# Pairing a minibinder with a strand of an Agromyces universal stress protein

A site built around a β-strand poses two chemical problems at once: a partner must satisfy the strand's backbone hydrogen bonds while fitting its side chains to the surrounding surface. On the universal stress protein from Agromyces, that surface mixes aliphatic residues with aromatic, polar and acidic ones. The binder examined here is an 82-residue minibinder. All structures and mutational effects come from computational prediction, and none has been confirmed by experiment.

Target sequence: MSGVVSPEDADMPEILIDPDPPDLDEEPPGSPAIVVGVDGSDSSVAAVRYAAGLAPALNLPLHVLSVWDYPTFMDGGFSPALDWSPLDDAKRIVREAALASFDEAPPDWLTLRTRRGRPTEVLIAESRYAEMIVLGSRGHGGFVGLLLGSVSAACAEHAHCPVLVVHGR

Starting binder sequence: GVRARLTPDYLALQFDDGALLFLPPRVYDLELGRPVPPPYEEDADEIEEDPPVELFEEGDDVFLRVEVDTPAGERVFVWKLR

Predicted complex (target, then binder):
């Protein structure tokens, strides 16, 4: 018989892996949704927790999305036998953010996703179908003095839907 | 309390918990029932403390309404959230 599955693993939904290469013009399954972008930082986990409160309040599903790509040095034709996988890192990031944000069985409105591409391009494309993009921020403060990361700043300016930037505390 | 910042690129709202909501440069026109470009405001960069902010429903839709004072007068911004 197969190996033991931990209770935490058995409770999390399956991670949906978008096609590689992705079609950024195609509507993601389960749209429209709130899409929260995660990169493994504490601020992105805070963003997931904030979005977890918003999703039921707005009666919308929540997608936890990690964007991944191969490093530019791999564009030179490196062997596919490399032991490193950015997709596996993206899966770990999404799973860890979900585990940190949901203490009990995950709700049926939660979807875990990965998508290949550059974060700003993917999130702006996602914004065509999402009702809201949620992202973490590095810092605190009011409008004056707030430091947005490059992804958050690009989304604030270019997204096709509202963008919520959440500060970790 | 809510702080609003209107720029040519977006309307930003800052809530008491520090979260920032950036609304794109499209607002919902309730009479037309569709998004339209925002009011004409070149070089706008206005900050307003505690502007009127309202969430309301029409049918199955949820809307956010914000009133902002501008040099051209009061403007009402509406965005469809659901």

In the starting model, binder Leu20 and Phe22, on strand 3, form backbone hydrogen bonds with target Val165 and Val163. Binder Arg3, Arg5, Ala12 and Gln14 gather around target Phe143, and binder Arg82 reaches target Leu58 and Leu60. Each variant is made from and compared with the reference, meaning the best design so far, which is initially this one.

## Asp17→Met + Leu21→Gly

Given Asp17→Met + Leu21→Gly, predicted binding drops sharply. In the reference, binder loop residue Asp17 hydrogen-bonds to target Tyr50, and Leu21 on strand 3 rests against target Leu164. The variant cannot be placed reliably. Glycine removes a hydrophobic side chain and may loosen the strand, while methionine gives up a carboxylate, so either could contribute.

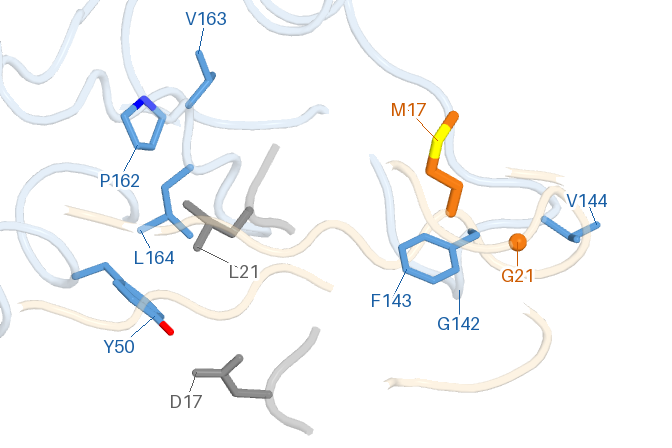
Leu21→Gly + Asp17→Met laid onto the reference pose near target Tyr50 and Leu164, with old side chains gray, new ones orange and target residues blue. Only one of the repeated predictions is pictured each time, with dashes for its possible hydrogen bonds; some don't hold up in repeat predictions, and the text doesn't count them.

## Arg5→Leu + Lys80→Tyr

Where Arg5→Leu + Lys80→Tyr is introduced, modelled affinity falls. Arg5 on binder strand 1 lies against target Phe143, a contact that leucine does not keep. Binder position 80, on strand 7, only grazes target Glu131 with either side chain. Losing the arginine contact or a positive charge near that glutamate could explain the decline.

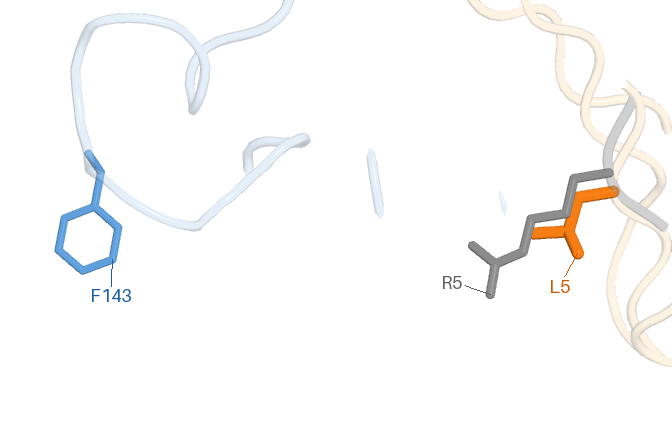
Arg5→Leu beside target Phe143.

## Asp9→Ala + Leu20→Glu + Val27→Pro

Set against the reference, the Asp9→Ala + Leu20→Glu + Val27→Pro variant is predicted to bind better. Ala9 removes a binder loop carboxylate from the vicinity of target Glu157, plausibly easing repulsion. Binder Glu20 keeps the backbone bond to target Val165 and exchanges leucine's packing against target Phe143 and Leu146 for a hydrogen bond to target His167. Binder loop position 27 has no stable contact before or after. The contributions cannot be separated, and all three mutations enter the new reference.

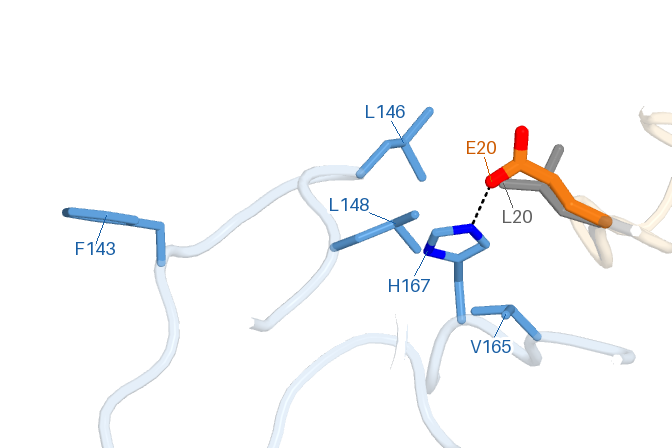
Leu20→Glu among target Phe143, Leu146, Val165 and His167.

## Gln14→Met + Asp17→Glu + Glu20→Lys

Under Gln14→Met + Asp17→Glu + Glu20→Lys, computed affinity goes down. Position 14 on binder strand 2 loses a marginal contact with target Leu146. Binder Glu17, one methylene longer than aspartate, no longer engages target Tyr50, nor does binder Ala19. Binder Lys20 retains the backbone pairing but lies against target His167 without hydrogen-bonding to it. The two lost hydrogen bonds offer a likely explanation.

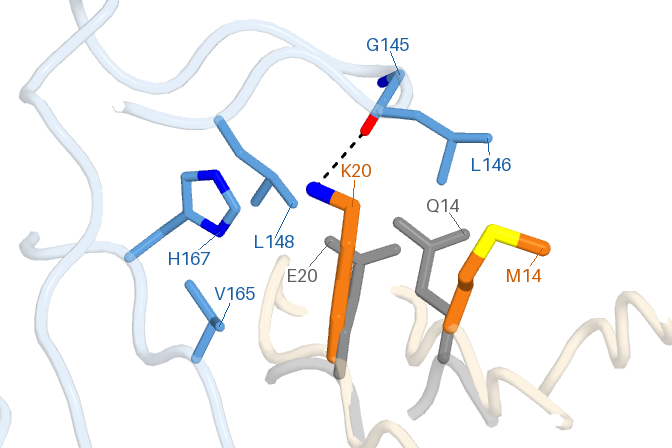
Glu20→Lys + Gln14→Met near target Leu146, Val165 and His167.

## Tyr10→Trp + Gln14→Glu + Ala19→Val

Tyr10→Trp + Gln14→Glu + Ala19→Val can be regarded as a downgrade to predicted binding. On binder strand 2, Trp10 loses tyrosine's contact with target Ala156, and Glu14 no longer brushes target Leu146. Binder Val19 extends its packing from target Tyr50 to Leu164 and Val166. Binder Gly18 gains a backbone bond to target His167 and binder Pro24 meets target His160, while binder Asp17 stops packing against the tyrosine. The added contacts apparently fail to offset the losses.

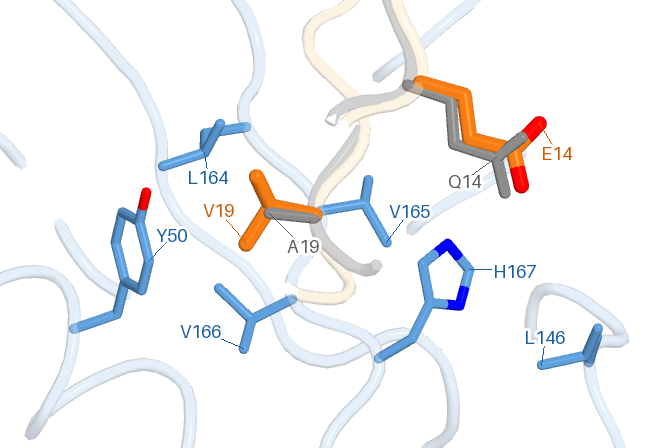
Ala19→Val + Gln14→Glu near target Tyr50, Leu146, Leu164 and Val166.

## Tyr40→Phe + Glu74→Pro

With Tyr40→Phe + Glu74→Pro, expected binding drops. Neither binder position, in a loop and on strand 7 respectively, holds a contact with the target. Elsewhere, binder Ala9 gains packing against target Glu157, but binder Pro24 and Arg82 lose theirs against target Pro162 and Leu60. An indirect shift in the pose may be responsible.

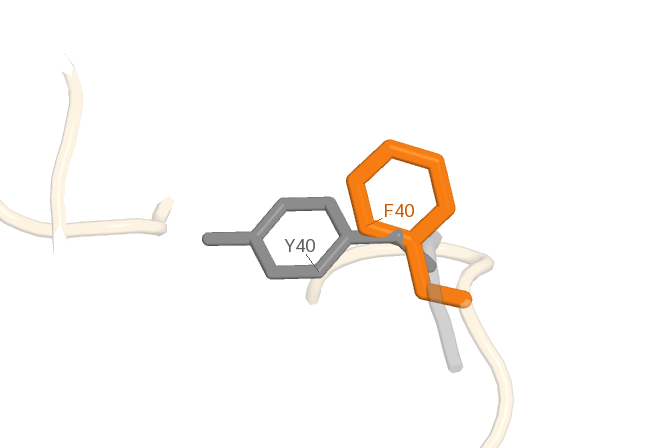
Tyr40→Phe, with the old binder laid onto the new pose and no target residue close enough to draw.

## Pro38→Phe + Asp61→Ser

Where Pro38→Phe + Asp61→Ser is made, predicted affinity climbs. Binder loop position 38 and strand 6 position 61 form no persistent target contact in either design. The one contact gained, between binder Ala9 and target Glu157, also appears in the preceding variant, so the contacts do not explain the improvement. Both mutations are carried forward.

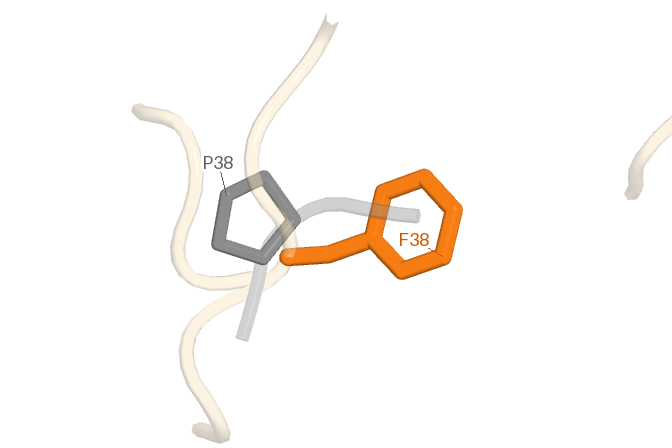
Pro38→Phe, with no target residue within drawing range.

## Glu74→Pro + Phe77→Leu

Compared with the updated reference, the Glu74→Pro + Phe77→Leu variant is predicted to bind about equally well. Both positions belong to binder strand 7, and neither engages the target before or after. Proline often disrupts strands because it lacks a backbone amide hydrogen, yet it seems tolerated in this combination. The reference is unchanged.

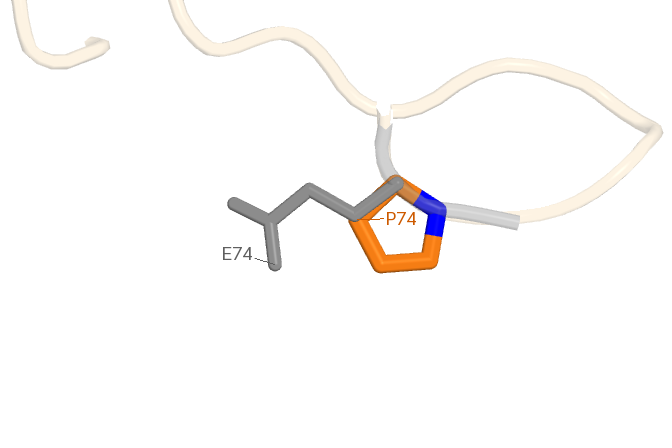
Glu74→Pro, with no target residue near enough to show.

## Phe22→Met + Arg82→Ile

Under Phe22→Met + Arg82→Ile, modelled affinity goes down steeply. Binder Met22 preserves phenylalanine's backbone bond to target Val163 and its packing against target Ala156 and Val165. At the binder's C-terminus, Ile82 touches target Leu58 but loses arginine's hydrogen bond to that residue's backbone and its contacts with target Asn59 and Leu60. This points toward position 82, although a flexible methionine may also fill the space less well than a ring.

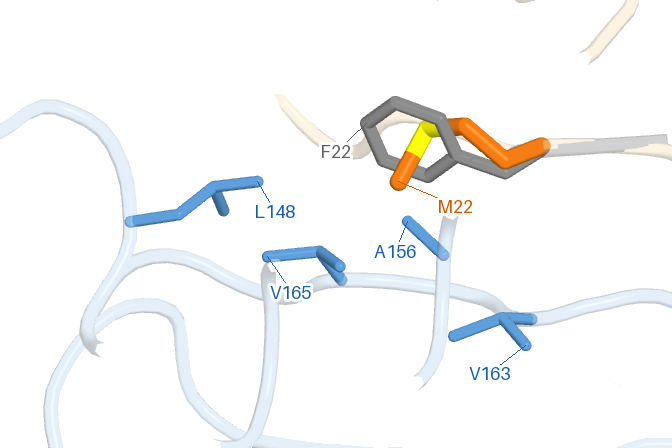
Phe22→Met among target Leu148, Ala156, Val163 and Val165.

## Glu20→Lys + Leu21→Tyr + Arg82→Lys

Glu20→Lys + Leu21→Tyr + Arg82→Lys amounts to a large downgrade in predicted binding. The reference uses these three residues to hydrogen-bond to target His167, cover target Leu164 and hold the backbone of target Leu58. No dependable pose emerges for the variant, so the charge reversal, the added bulk and the loss of the guanidinium group all remain possible causes.

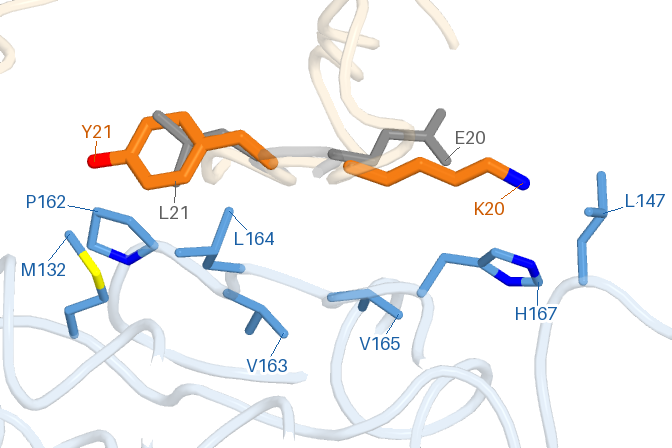
Glu20→Lys + Leu21→Tyr near target Met132, Leu164, Val165 and His167.

## Ala4→Ile + Phe77→Leu

Given Ala4→Ile + Phe77→Leu, computed binding drops. Neither binder position has a lasting target contact, so the interface offers no explanation. Since Phe77→Leu also occurs in a neutral variant, suspicion falls on the larger side chain at position 4 in strand 1, though its effect is not isolated.

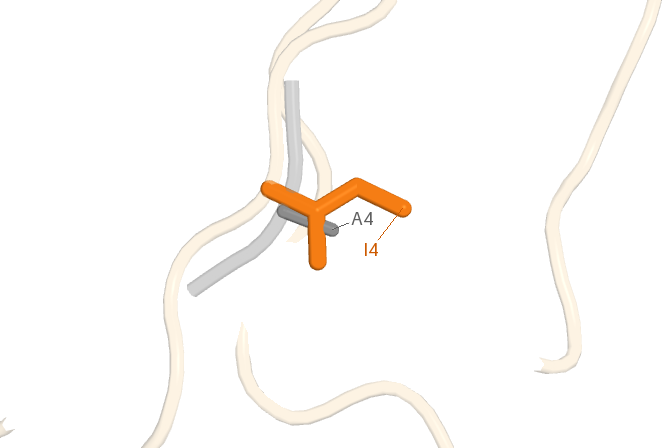
Ala4→Ile, with no target residue close enough to appear.

## Leu21→Tyr + Leu81→Asn

Where Leu21→Tyr + Leu81→Asn is introduced, expected affinity falls a long way. Binder Tyr21 still meets target Leu164 and also reaches target Met132 and Pro162, while Asn81 on binder strand 7 loses leucine's contact with target Leu58. Binder Phe22 gains packing, but binder Tyr10, Pro24 and Arg82 part from target Glu157, Pro162 and Asn59, respectively. The larger ring may displace its neighbours, and the polar asparagine may weaken hydrophobic packing.

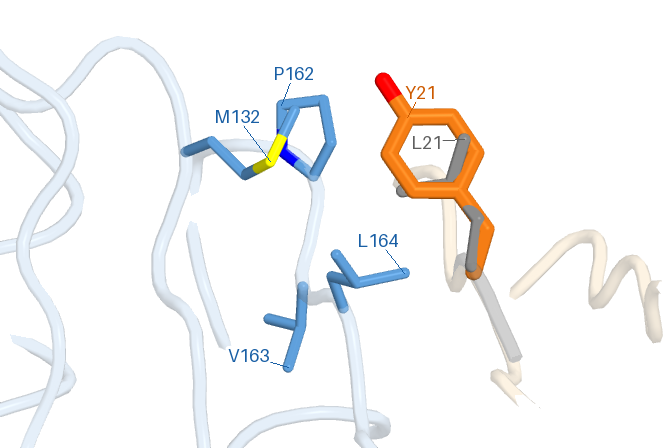
Leu21→Tyr beside target Met132, Pro162, Val163 and Leu164.

## Leu13→Ile + Pro27→Val + Glu46→Asp

Assessed against the reference, the Leu13→Ile + Pro27→Val + Glu46→Asp variant is predicted to bind far worse. These binder positions, in strand 2, a loop and strand 4, lack stable target contacts in both designs. The loss of packing between binder Tyr10 and target Glu157 hardly explains so large an effect. Pro27 might stiffen the loop after the pairing strand, but its reversal is not tested alone.

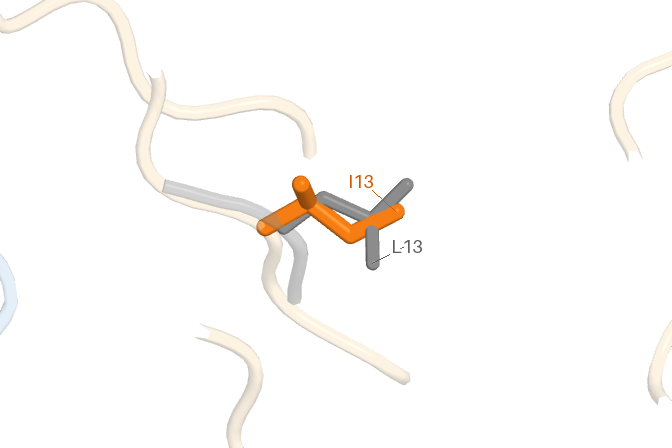
Leu13→Ile, with no target residue within drawing range.

## Ala19→Leu + Glu20→Asp

Under Ala19→Leu + Glu20→Asp, predicted affinity holds roughly steady. On binder strand 3, Asp20 keeps the hydrogen bonds to target Val165 and His167, suggesting that either carboxylate can serve. Binder Leu19 adds target Leu164 and Val166 to its Tyr50 contact, binder Gly18 pairs with the backbone of target His167, and binder Phe22 reaches target Leu148. However, binder Asp17 releases target Tyr50. Gains and losses may cancel, and the reference stays.

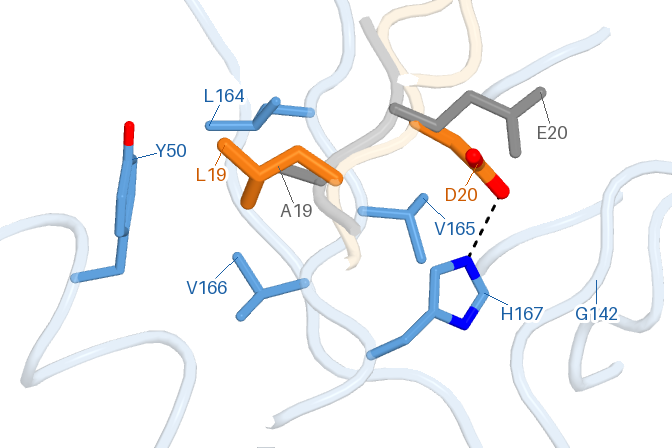
Glu20→Asp + Ala19→Leu near target Tyr50, Leu164, Val166 and His167.

## Tyr40→Phe + Glu48→Phe

Tyr40→Phe + Glu48→Phe can be read as an upgrade to modelled binding. Neither binder loop position 40 nor strand 4 position 48 engages the target, so the contacts leave the gain unexplained. Tyr40→Phe also occurs in an earlier, unfavorable variant, which hints at a role for Phe48, but the partner mutation and background differ. Both mutations join the reference.

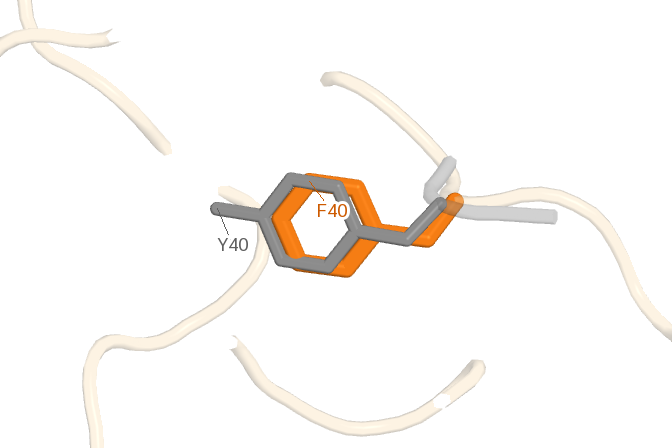
Tyr40→Phe, with no target residue near enough to show.

## Leu21→Glu + Pro24→Met

With Leu21→Glu + Pro24→Met, predicted binding drops severely. In the reference, binder Leu21 covers target Leu164, and binder loop residue Pro24 sits against target Cys161 and Pro162. The variant's placement is uncertain. Burying a carboxylate against leucine would be costly, and replacing proline could relax the loop just beyond strand 3.

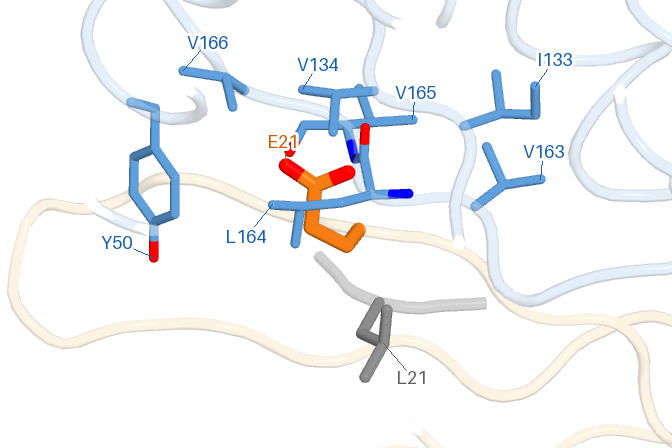
Leu21→Glu laid onto the reference pose near target Val163, Leu164 and Val165.

## Leu21→Phe + Leu81→Val

Where Leu21→Phe + Leu81→Val is made, computed affinity declines steeply. Like tyrosine, binder Phe21 spreads from target Leu164 onto Met132 and Pro162. Binder Val81 gives up faint contacts with target Leu58, Leu60 and Met132. Binder Phe22 gains target Leu148, while binder Arg82 loses target Asn59. A ring at position 21 may fit poorly even without a hydroxyl, although the accompanying loss of Leu81 again prevents firm attribution.

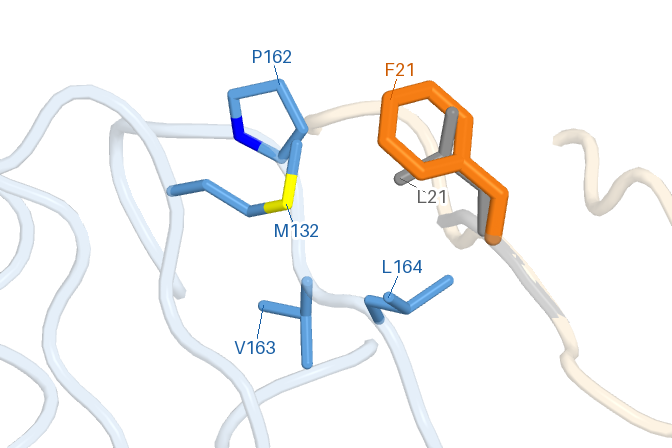
Leu21→Phe beside target Met132, Pro162, Val163 and Leu164.

## The resulting design and the target's preferences

The best design overall carries Asp9→Ala + Leu20→Glu + Val27→Pro + Pro38→Phe + Tyr40→Phe + Glu48→Phe + Asp61→Ser. It is predicted to bind far better than the starting design, and its interface is modelled with confidence.

Final binder sequence: GVRARLTPAYLALQFDDGAELFLPPRPYDLELGRPVPFPFEEDADEIFEDPPVELFEEGDSVFLRVEVDTPAGERVFVWKLR

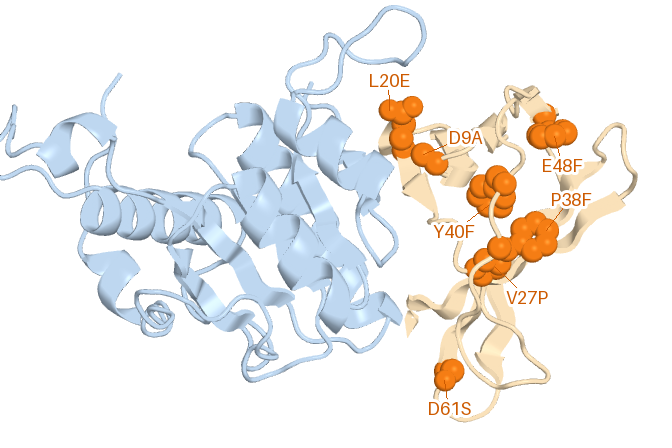
The whole final complex, with the target pale blue, the binder pale orange and side chains that differ from the start as orange spheres.

The predictions favor a binder strand that pairs with target Val165 and Val163 through the backbones of positions 20 and 22. Nonpolar side chains support that pairing: binder Leu21 against target Leu164, binder Phe22 against target Ala156, Val163 and Val165, and binder Leu23 and Pro24 against target Pro162. Binder Tyr10 and Ala19 add packing against target Ala156 and Tyr50.

Around this centre, the favored binder offers an acidic residue at position 20 to target His167, Asp17 to target Tyr50, and a small neutral residue at position 9 beside target Glu157. Its Lys80 forms a salt bridge with target Glu131, and its Arg82 hydrogen-bonds to the backbone of target Leu58. It also retains Pro27, Phe38, Phe40, Phe48 and Ser61, whose contributions, if any, appear indirect.

The predictions disfavor variants with glycine, glutamate or an aromatic ring at binder position 21, lysine at position 20, or replacements of Leu81 or Arg82, although each is seen only alongside other mutations. They also caution against adding bulk merely to gain contacts, since new packing here repeatedly comes with the loss of existing interactions.